Substitutions in a nanobody designed against Gongylonema pulchrum copper amine oxidase

The target was copper amine oxidase from Gongylonema pulchrum, possibly a single domain of it: MYRYQVFPGETMTMKVGSNTKDVKIGLHAVKDRKLIVKDGEITDFGKKKFGDLLSFEGGVFKIKDVSQQNAGGYSYSLKGNPKMPMMNVVSVFEI

The starting nanobody, numbered sequentially along its chain, was: EVQLVESGGGQVETGGSLRLSCQASGSLFGMDGLAWFRQRPGKEREFVATIKLDEPQITYGSSVKGRFTISRDNAKSTVYLQMNSLKPEDTAVYYCYAQKRSTVSWGQGTQVTVSS

This is the structural model for those sequences.
Amino acid sequence: MYRYQVFPGETMTMKVGSNTKDVKIGLHAVKDRKLIVKDGEITDFGKKKFGDLLSFEGGVFKIKDVSQQNAGGYSYSLKGNPKMPMMNVVSVFEI
Amino acid sequence: EVQLVESGGGQVETGGSLRLSCQASGSLFGMDGLAWFRQRPGKEREFVATIKLDEPQITYGSSVKGRFTISRDNAKSTVYLQMNSLKPEDTAVYYCYAQKRSTVSWGQGTQVTVSS
Repeated sequence: MYRYQVFPGETMTMKVGSNTKDVKIGLHAVKDRKLIVKDGEITDFGKKKFGDLLSFEGGVFKIKDVSQQNAGGYSYSLKGNPKMPMMNVVSVFEI
Repeated sequence: EVQLVESGGGQVETGGSLRLSCQASGSLFGMDGLAWFRQRPGKEREFVATIKLDEPQITYGSSVKGRFTISRDNAKSTVYLQMNSLKPEDTAVYYCYAQKRSTVSWGQGTQVTVSS
């Protein structure tokens, strides 16, 4: 598990690896997590939640103009391997 | 609770430099995040620069990257913002911010005015 702490208005960059194709958002049970990137593409849910602020390219996940609504868990499989689960926890400073 | 006092603001011509200081009432050691924000006339307060405990440790707002440098001096309990190549659009009140665990502190702000 890797921790990110960011200020509102900061761009958050997560290098999840070029073999990573799926990213989910959610801290809790796996079934409650939602895909925001699937097969390397931002999902309809990802677009609705983040608008144009989310990008995913070459294994690099970015959120521009971060807000409190972006805090939470971002999960993926390291090297695309489901037996190597990872979660990056994002905290956003209150201002 | 940490009290923060900014200084070093003032008037400067376009292309000039200023160094802002933010002195903390206690040690900077173990702070989760130290940052500068600014409020330009008629605008909302915006992120300028940060030094954080967790990644990404040092980042800058896109409009100041390459021109501003954040640093700290733990012996003096002071955070600095070196502002170079100043532009009229950098005119703002600059605020220092610190967070340690759940405790958040803001400075009173220092005015920076950049003339044409």

All structures and effects on binding were computed by a predictive model, and none was measured.

The first variant changed the nanobody's Tyr97 to Arg in CDR3. The starting design had no reliable placement on the target, so the tyrosine's contacts were unknown. The modelled interaction became weaker. The placement stayed uncertain and offered no structural explanation.

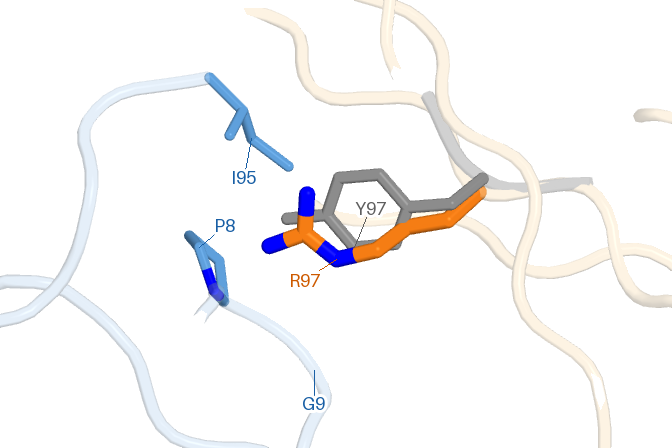
Tyr97 to Arg is shown near target Pro8, Gly9 and Ile95, with the old side chain in gray (overlaid on the new pose), the new one in orange and target residues in blue. The close-ups each come from a single predicted structure, whose polar contacts are dashed; the description keeps to bonds found in a majority of the models.

The same position in the starting design was next changed from Tyr97 to Glu. This also weakened the modelled interaction. No dependable contacts emerged, but neither charge had matched the neutral aromatic ring.

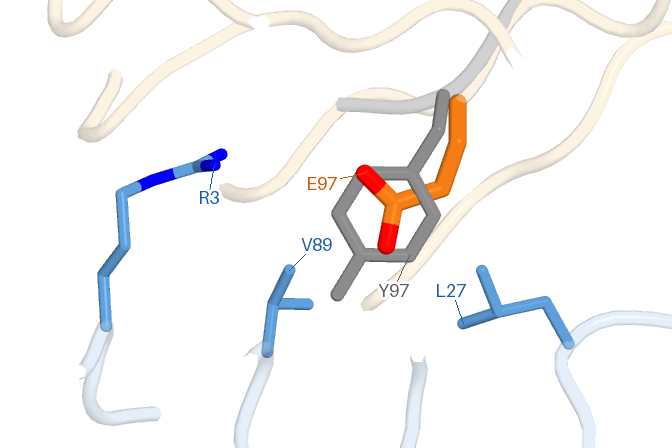
Tyr97 to Glu is shown with target Arg3, Leu27 and Val89, the old binder overlaid on the new pose.

In CDR2, Thr59 to Ile replaced a small hydroxyl-bearing residue, its partners still unknown, with a hydrophobic one. The result was a weaker modelled interaction than the starting design's. Without a settled pose, the cause could not be traced.

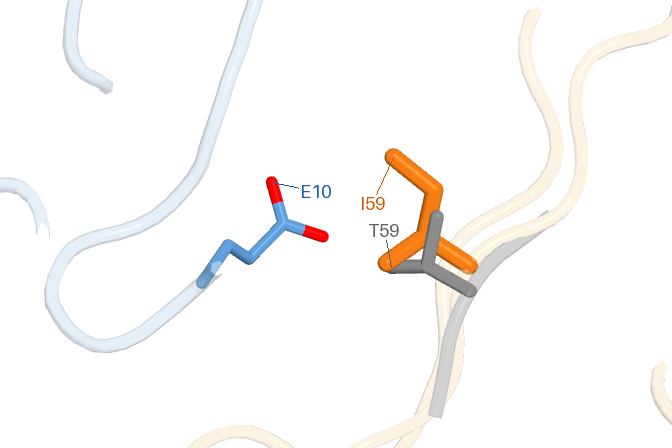
Thr59 to Ile is shown beside target Glu10.

Arg101 to Asn removed a positive charge from CDR3, again at a site with no assignable contacts. The modelled interaction grew stronger, and this variant became the running best. The nanobody now had a defined pose, although Asn101 made no consistent contact with the target, so the benefit was probably indirect.

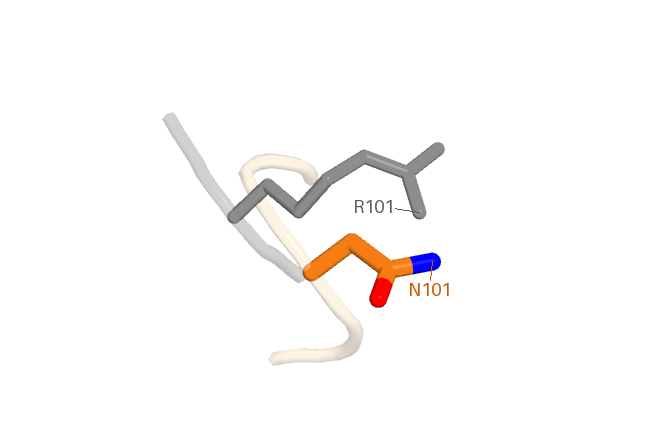
Arg101 to Asn is shown with no target residue close enough to draw.

On this background, Tyr97 to Leu replaced a ring that lay against target Phe7, Phe93 and Ile95 and hydrogen-bonded to the backbone of Glu94. The modelled interaction weakened sharply. The pose became uncertain, suggesting that hydrophobicity alone could not stand in for a flat ring with a polar group.

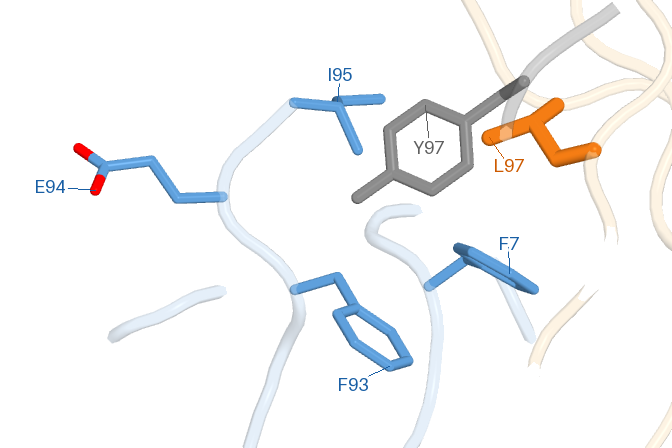
Tyr97 to Leu is shown with target Phe7, Phe93, Glu94 and Ile95.

Lys52 to Leu altered a CDR2 residue that hydrogen-bonded to the backbone of target Gln5, rested on Phe7 and formed a salt bridge with Glu10. A much weaker modelled interaction followed, with no reliable pose. Leucine could supply neither polar contact, which likely contributed.

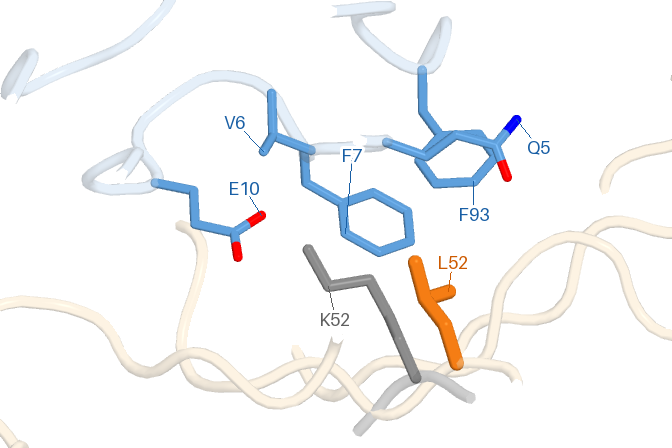
Lys52 to Leu is shown with target Gln5, Phe7 and Glu10.

Val104 to Ala shortened a CDR3 side chain that only grazed target Glu94. The modelled interaction strengthened, and the substitution was carried forward. Ala104 had no persistent target contact in this variant, so the contacts did not explain the gain.

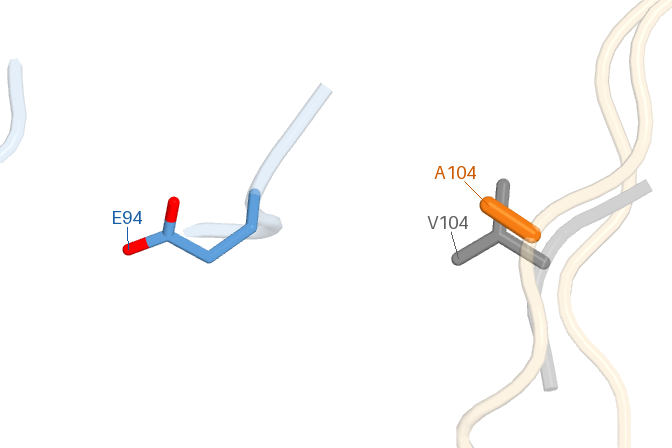
Val104 to Ala is shown beside target Glu94.

Lys52 to Arg put a different basic residue at the position contacting target Gln5, Phe7 and Glu10. This gave a stronger modelled interaction and a new running best. Arg52 kept the Gln5 backbone hydrogen bond and the Glu10 salt bridge but no longer rested on Phe7. Its broad guanidinium group may have bridged the two polar partners more easily than lysine's amine.

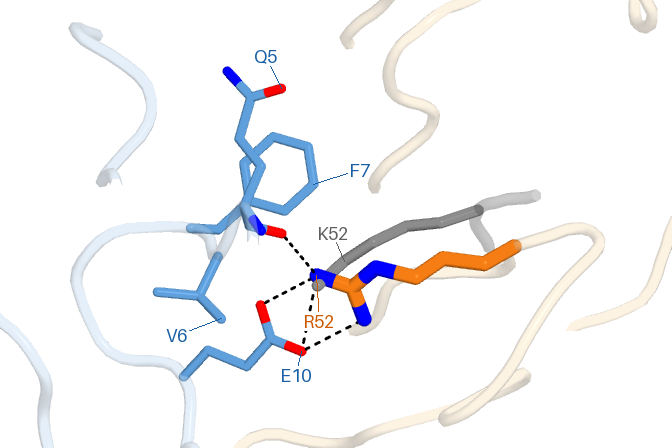
Lys52 to Arg is shown with target Gln5, Val6, Phe7 and Glu10.

In CDR1, Leu34 to Asn changed a residue in marginal contact with target Phe7. The modelled interaction was far weaker than that of the running best. Asn34 made no regular target contact. Because this position usually points into a nanobody's core, a polar group may have disturbed the fold beneath the binding surface.

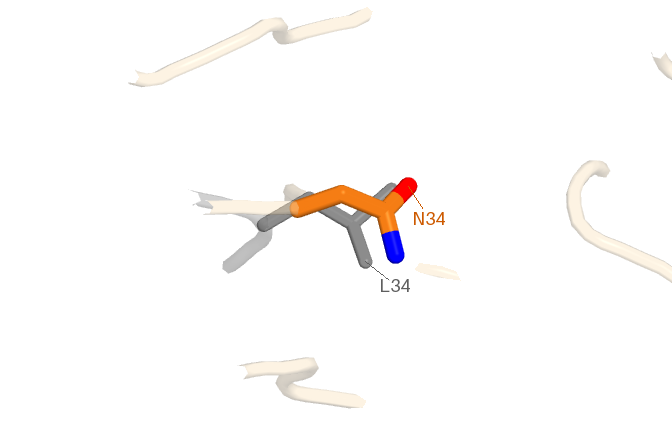
Leu34 to Asn is shown with no target residue within drawing range.

Gln99 to Trp enlarged a CDR3 residue that sat against target Phe93. The modelled interaction weakened, even though tryptophan reached both Phe7 and Phe93. The bulky ring may have fitted less well than the flexible amide, but the contacts gave no clear reason.

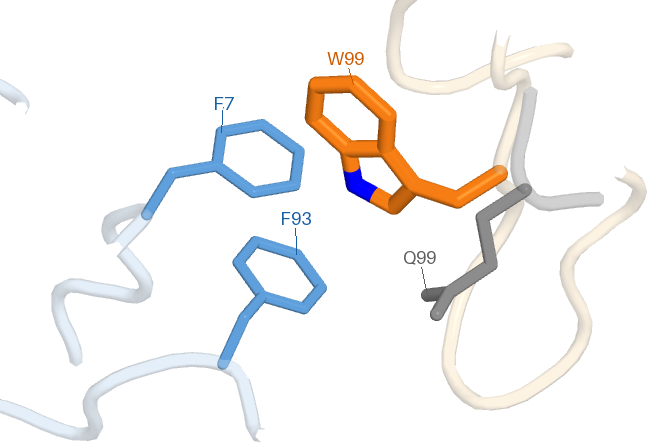
Gln99 to Trp is shown with target Phe7 and Phe93, the old binder overlaid on the new pose.

Asp32 to Ile replaced a CDR1 carboxylate that just brushed target Phe93. The modelled interaction became much weaker, and the nanobody could no longer be placed reliably. So light a contact hardly accounted for this; aspartate may instead have supported the loop's shape.

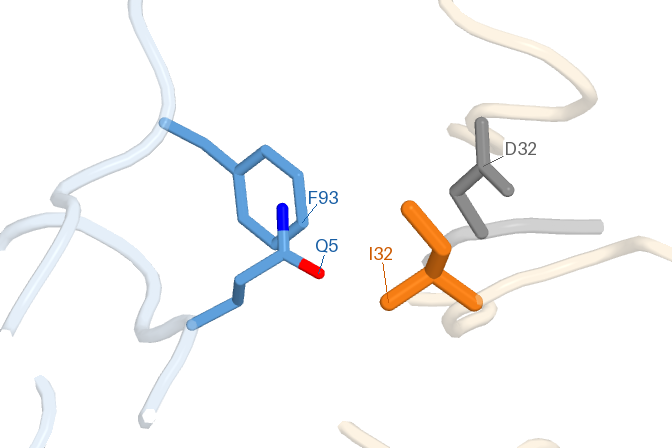
Asp32 to Ile is shown with target Gln5 and Phe93.

The next variant combined Met31 to Leu in CDR1 with Tyr97 to His. Met31 had no stable target contact, while Tyr97 by then lay against target Phe7 and Ile95. The pair strengthened the modelled interaction, and both entered the running best. Leu31 likewise lacked a partner, and His97 kept both ring contacts. Elsewhere, nanobody Asp32 settled against target Phe93, and nanobody Gln99 gained contact with Phe7 and a hydrogen bond to the Glu94 backbone. A smaller polar ring may have let its neighbours approach, although neither substitution was tested alone.

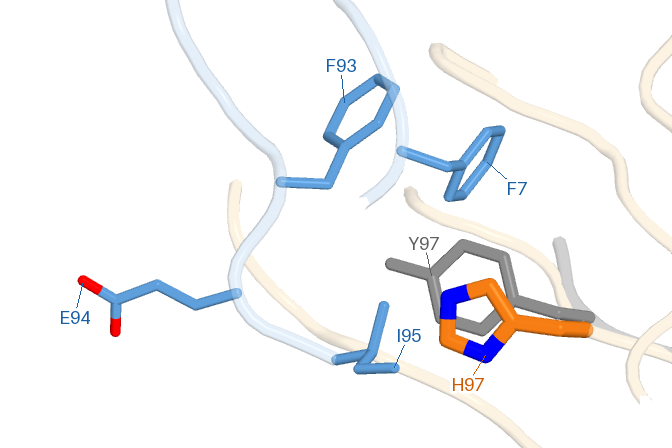
Tyr97 to His is shown with target Phe7, Phe93, Glu94 and Ile95.

Ala35 to Trp in CDR1 was then paired with the reversion Ala104 to Val. In the running best, these alanines touched target Phe7 and Ile95, respectively. The modelled interaction weakened greatly, and no dependable pose remained. Valine had allowed a defined pose earlier, so crowding of Phe7 by tryptophan seemed the likelier cause, though the effects were not separated.

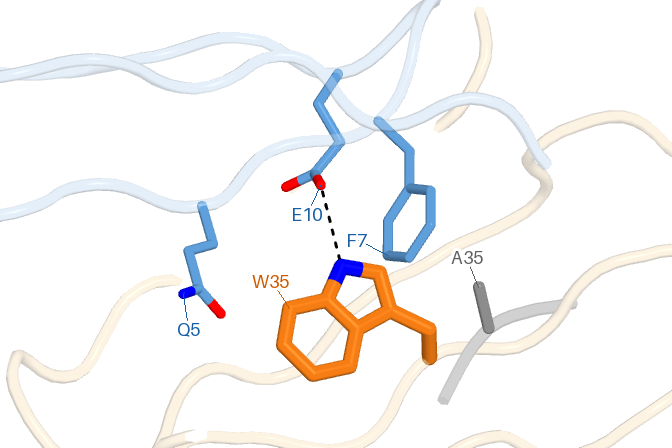
Ala35 to Trp is shown with target Gln5, Phe7 and Glu10.

Arg52 to Ile placed a branched hydrocarbon where arginine engaged the target's Gln5 backbone and Glu10 carboxylate. The modelled interaction was much weaker and the pose uncertain. As with leucine, those polar target groups were probably left facing a side chain unable to bond with them.

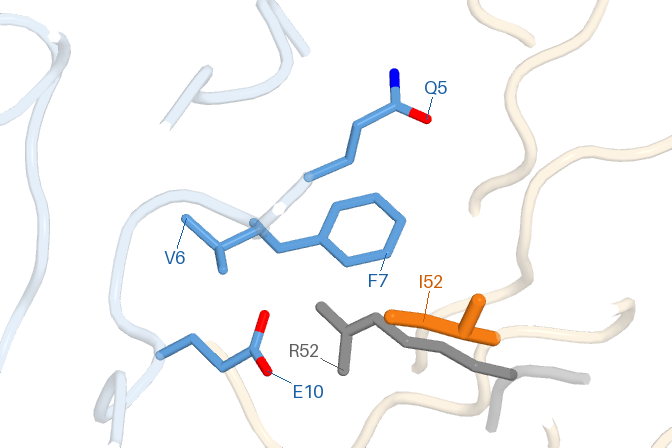
Arg52 to Ile is shown with target Gln5, Phe7 and Glu10, the variant overlaid on the earlier pose.

Arg52 to Val put a shorter side chain opposite the same target residues, Gln5 and Glu10. Here too the modelled interaction weakened markedly. The placement was again unreliable, consistent with a mismatch in chemistry that a smaller hydrocarbon did not relieve.

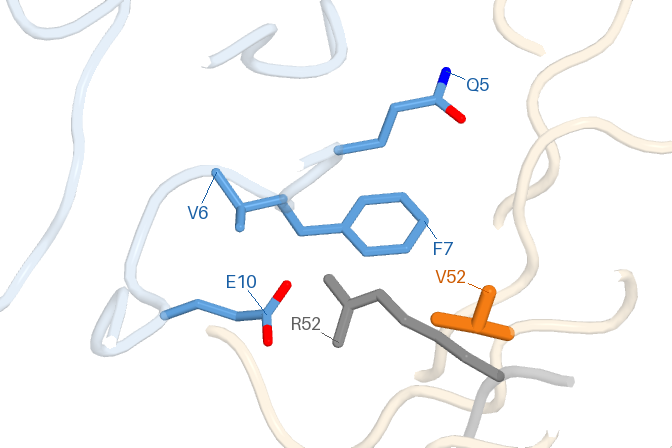
Arg52 to Val is shown with target Gln5, Val6, Phe7 and Glu10.

Gly33 to Leu added a side chain where CDR1 lightly touched target Phe7 and Phe93. This produced a far weaker modelled interaction. Leu33 pressed against both rings, but nanobody Asp32, His97 and Gln99 lost their respective contacts with target Phe93, Ile95 and Phe7. The leucine apparently acted as a wedge between the surfaces.

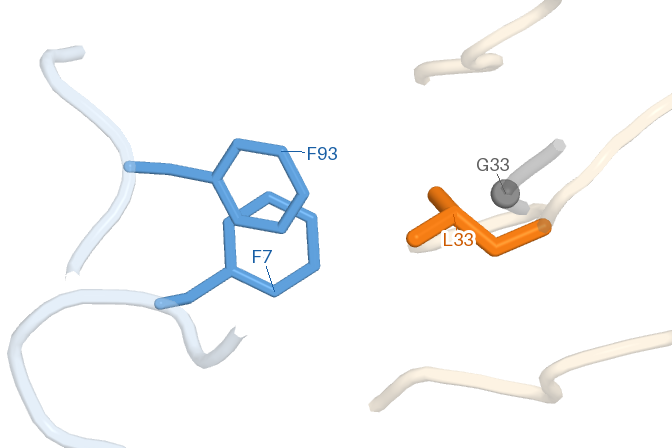
Gly33 to Leu is shown with target Phe7 and Phe93, the old binder overlaid on the new pose.

Asp32 to Tyr and His97 to Pro were made together, replacing residues that contacted target Phe93 in the first case and Phe7 and Ile95 in the second. The modelled interaction became much weaker. Tyr32 lay against target Gln5, while Pro97 had no lasting partner. Nanobody Thr50 and Thr59 gained contacts with target Glu10 and Thr11, respectively, and nanobody Ser102 formed a backbone-to-backbone hydrogen bond with Glu94. However, nanobody Phe47 left Phe7, and the hydrogen bonds from Thr59 to Glu10 and from Gln99 to Glu94 disappeared. The interface seemed to have shifted, and either substitution could have been responsible.

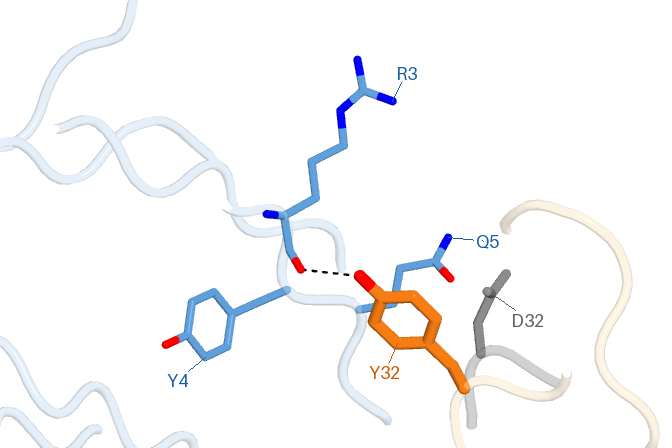
Asp32 to Tyr is shown with target Arg3, Tyr4 and Gln5, the old binder overlaid on the new pose.

Thr50 to Leu changed a CDR2 residue that rested against target Phe7. The modelled interaction weakened substantially, leaving no trustworthy pose. The space beside Phe7 was probably too tight for the longer side chain.

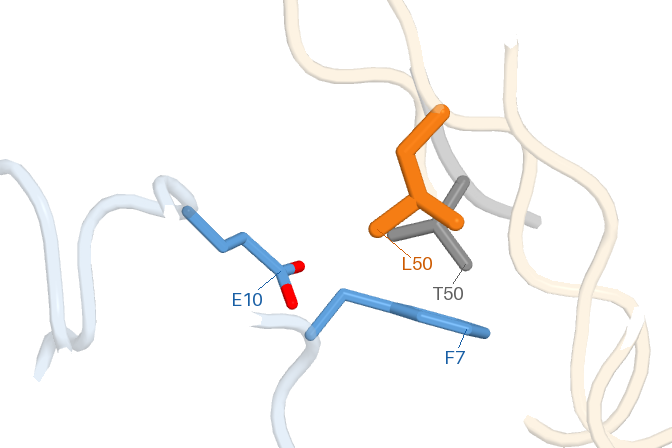
Thr50 to Leu is shown with target Phe7 and Glu10.

Arg52 to Ser exchanged the partner of target Gln5 and Glu10 for a small polar residue. The modelled interaction was weaker, though by less than with the hydrophobic replacements. Ser52 held no consistent target contact, while nanobody Thr50 gained one with Glu10. Serine may have been less costly because it left the polar target groups accessible to water.

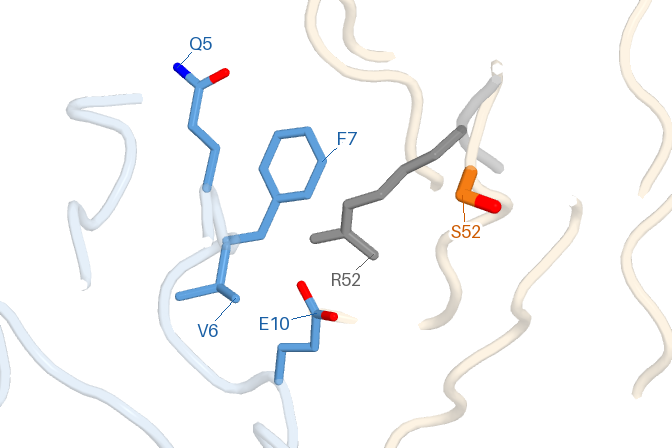
Arg52 to Ser is shown with target Gln5, Val6, Phe7 and Glu10.

The best design overall carried Met31 to Leu, Lys52 to Arg, Tyr97 to His, Arg101 to Asn and Val104 to Ala. Its modelled interaction was far stronger than the starting design's, and its interface was predicted with confidence. Its sequence was: EVQLVESGGGQVETGGSLRLSCQASGSLFGLDGLAWFRQRPGKEREFVATIRLDEPQITYGSSVKGRFTISRDNAKSTVYLQMNSLKPEDTAVYYCHAQKNSTASWGQGTQVTVSS

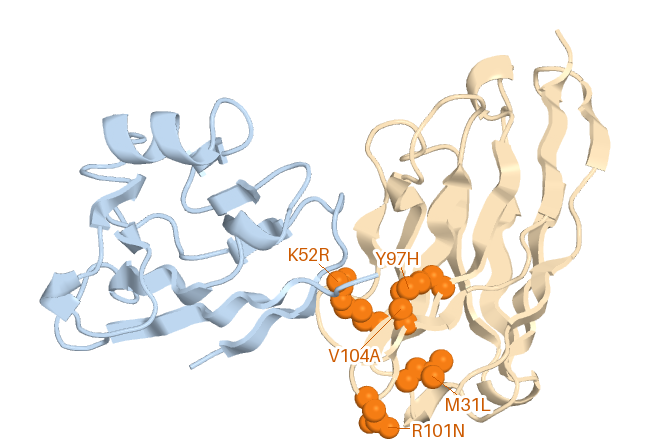
The final complex is shown with the target in pale blue, the nanobody in pale orange and the side chains that differ from the start as orange spheres.

The predictions favored a binder that fitted closely around the target's hydrophobic Phe7, Phe93 and Ile95. Nanobody Ala35, Phe37, Phe47, Thr50, His97 and Gln99 surrounded Phe7; Phe37, His97, Ala104 and Trp106 met Ile95; and Asp32 and Gln99 covered Phe93. Polar contacts bordered this patch, with nanobody Arg52 and Thr59 bonding to target Glu10, and Arg52 and Gln99 to the backbones of Gln5 and Glu94, respectively.

The preferred side chains were a basic one at position 52, ideally arginine, a ring with a polar group at 97, glutamine at 99, and small residues at 33, 50, 104 and probably 35. Asp32, Leu34 and Asn101 were also favored despite modest or no direct contact. The predictions argued against aliphatic residues at 52, against leucine, arginine or glutamate at 97, and against added bulk around Phe7, even when the larger side chain made new contacts of its own.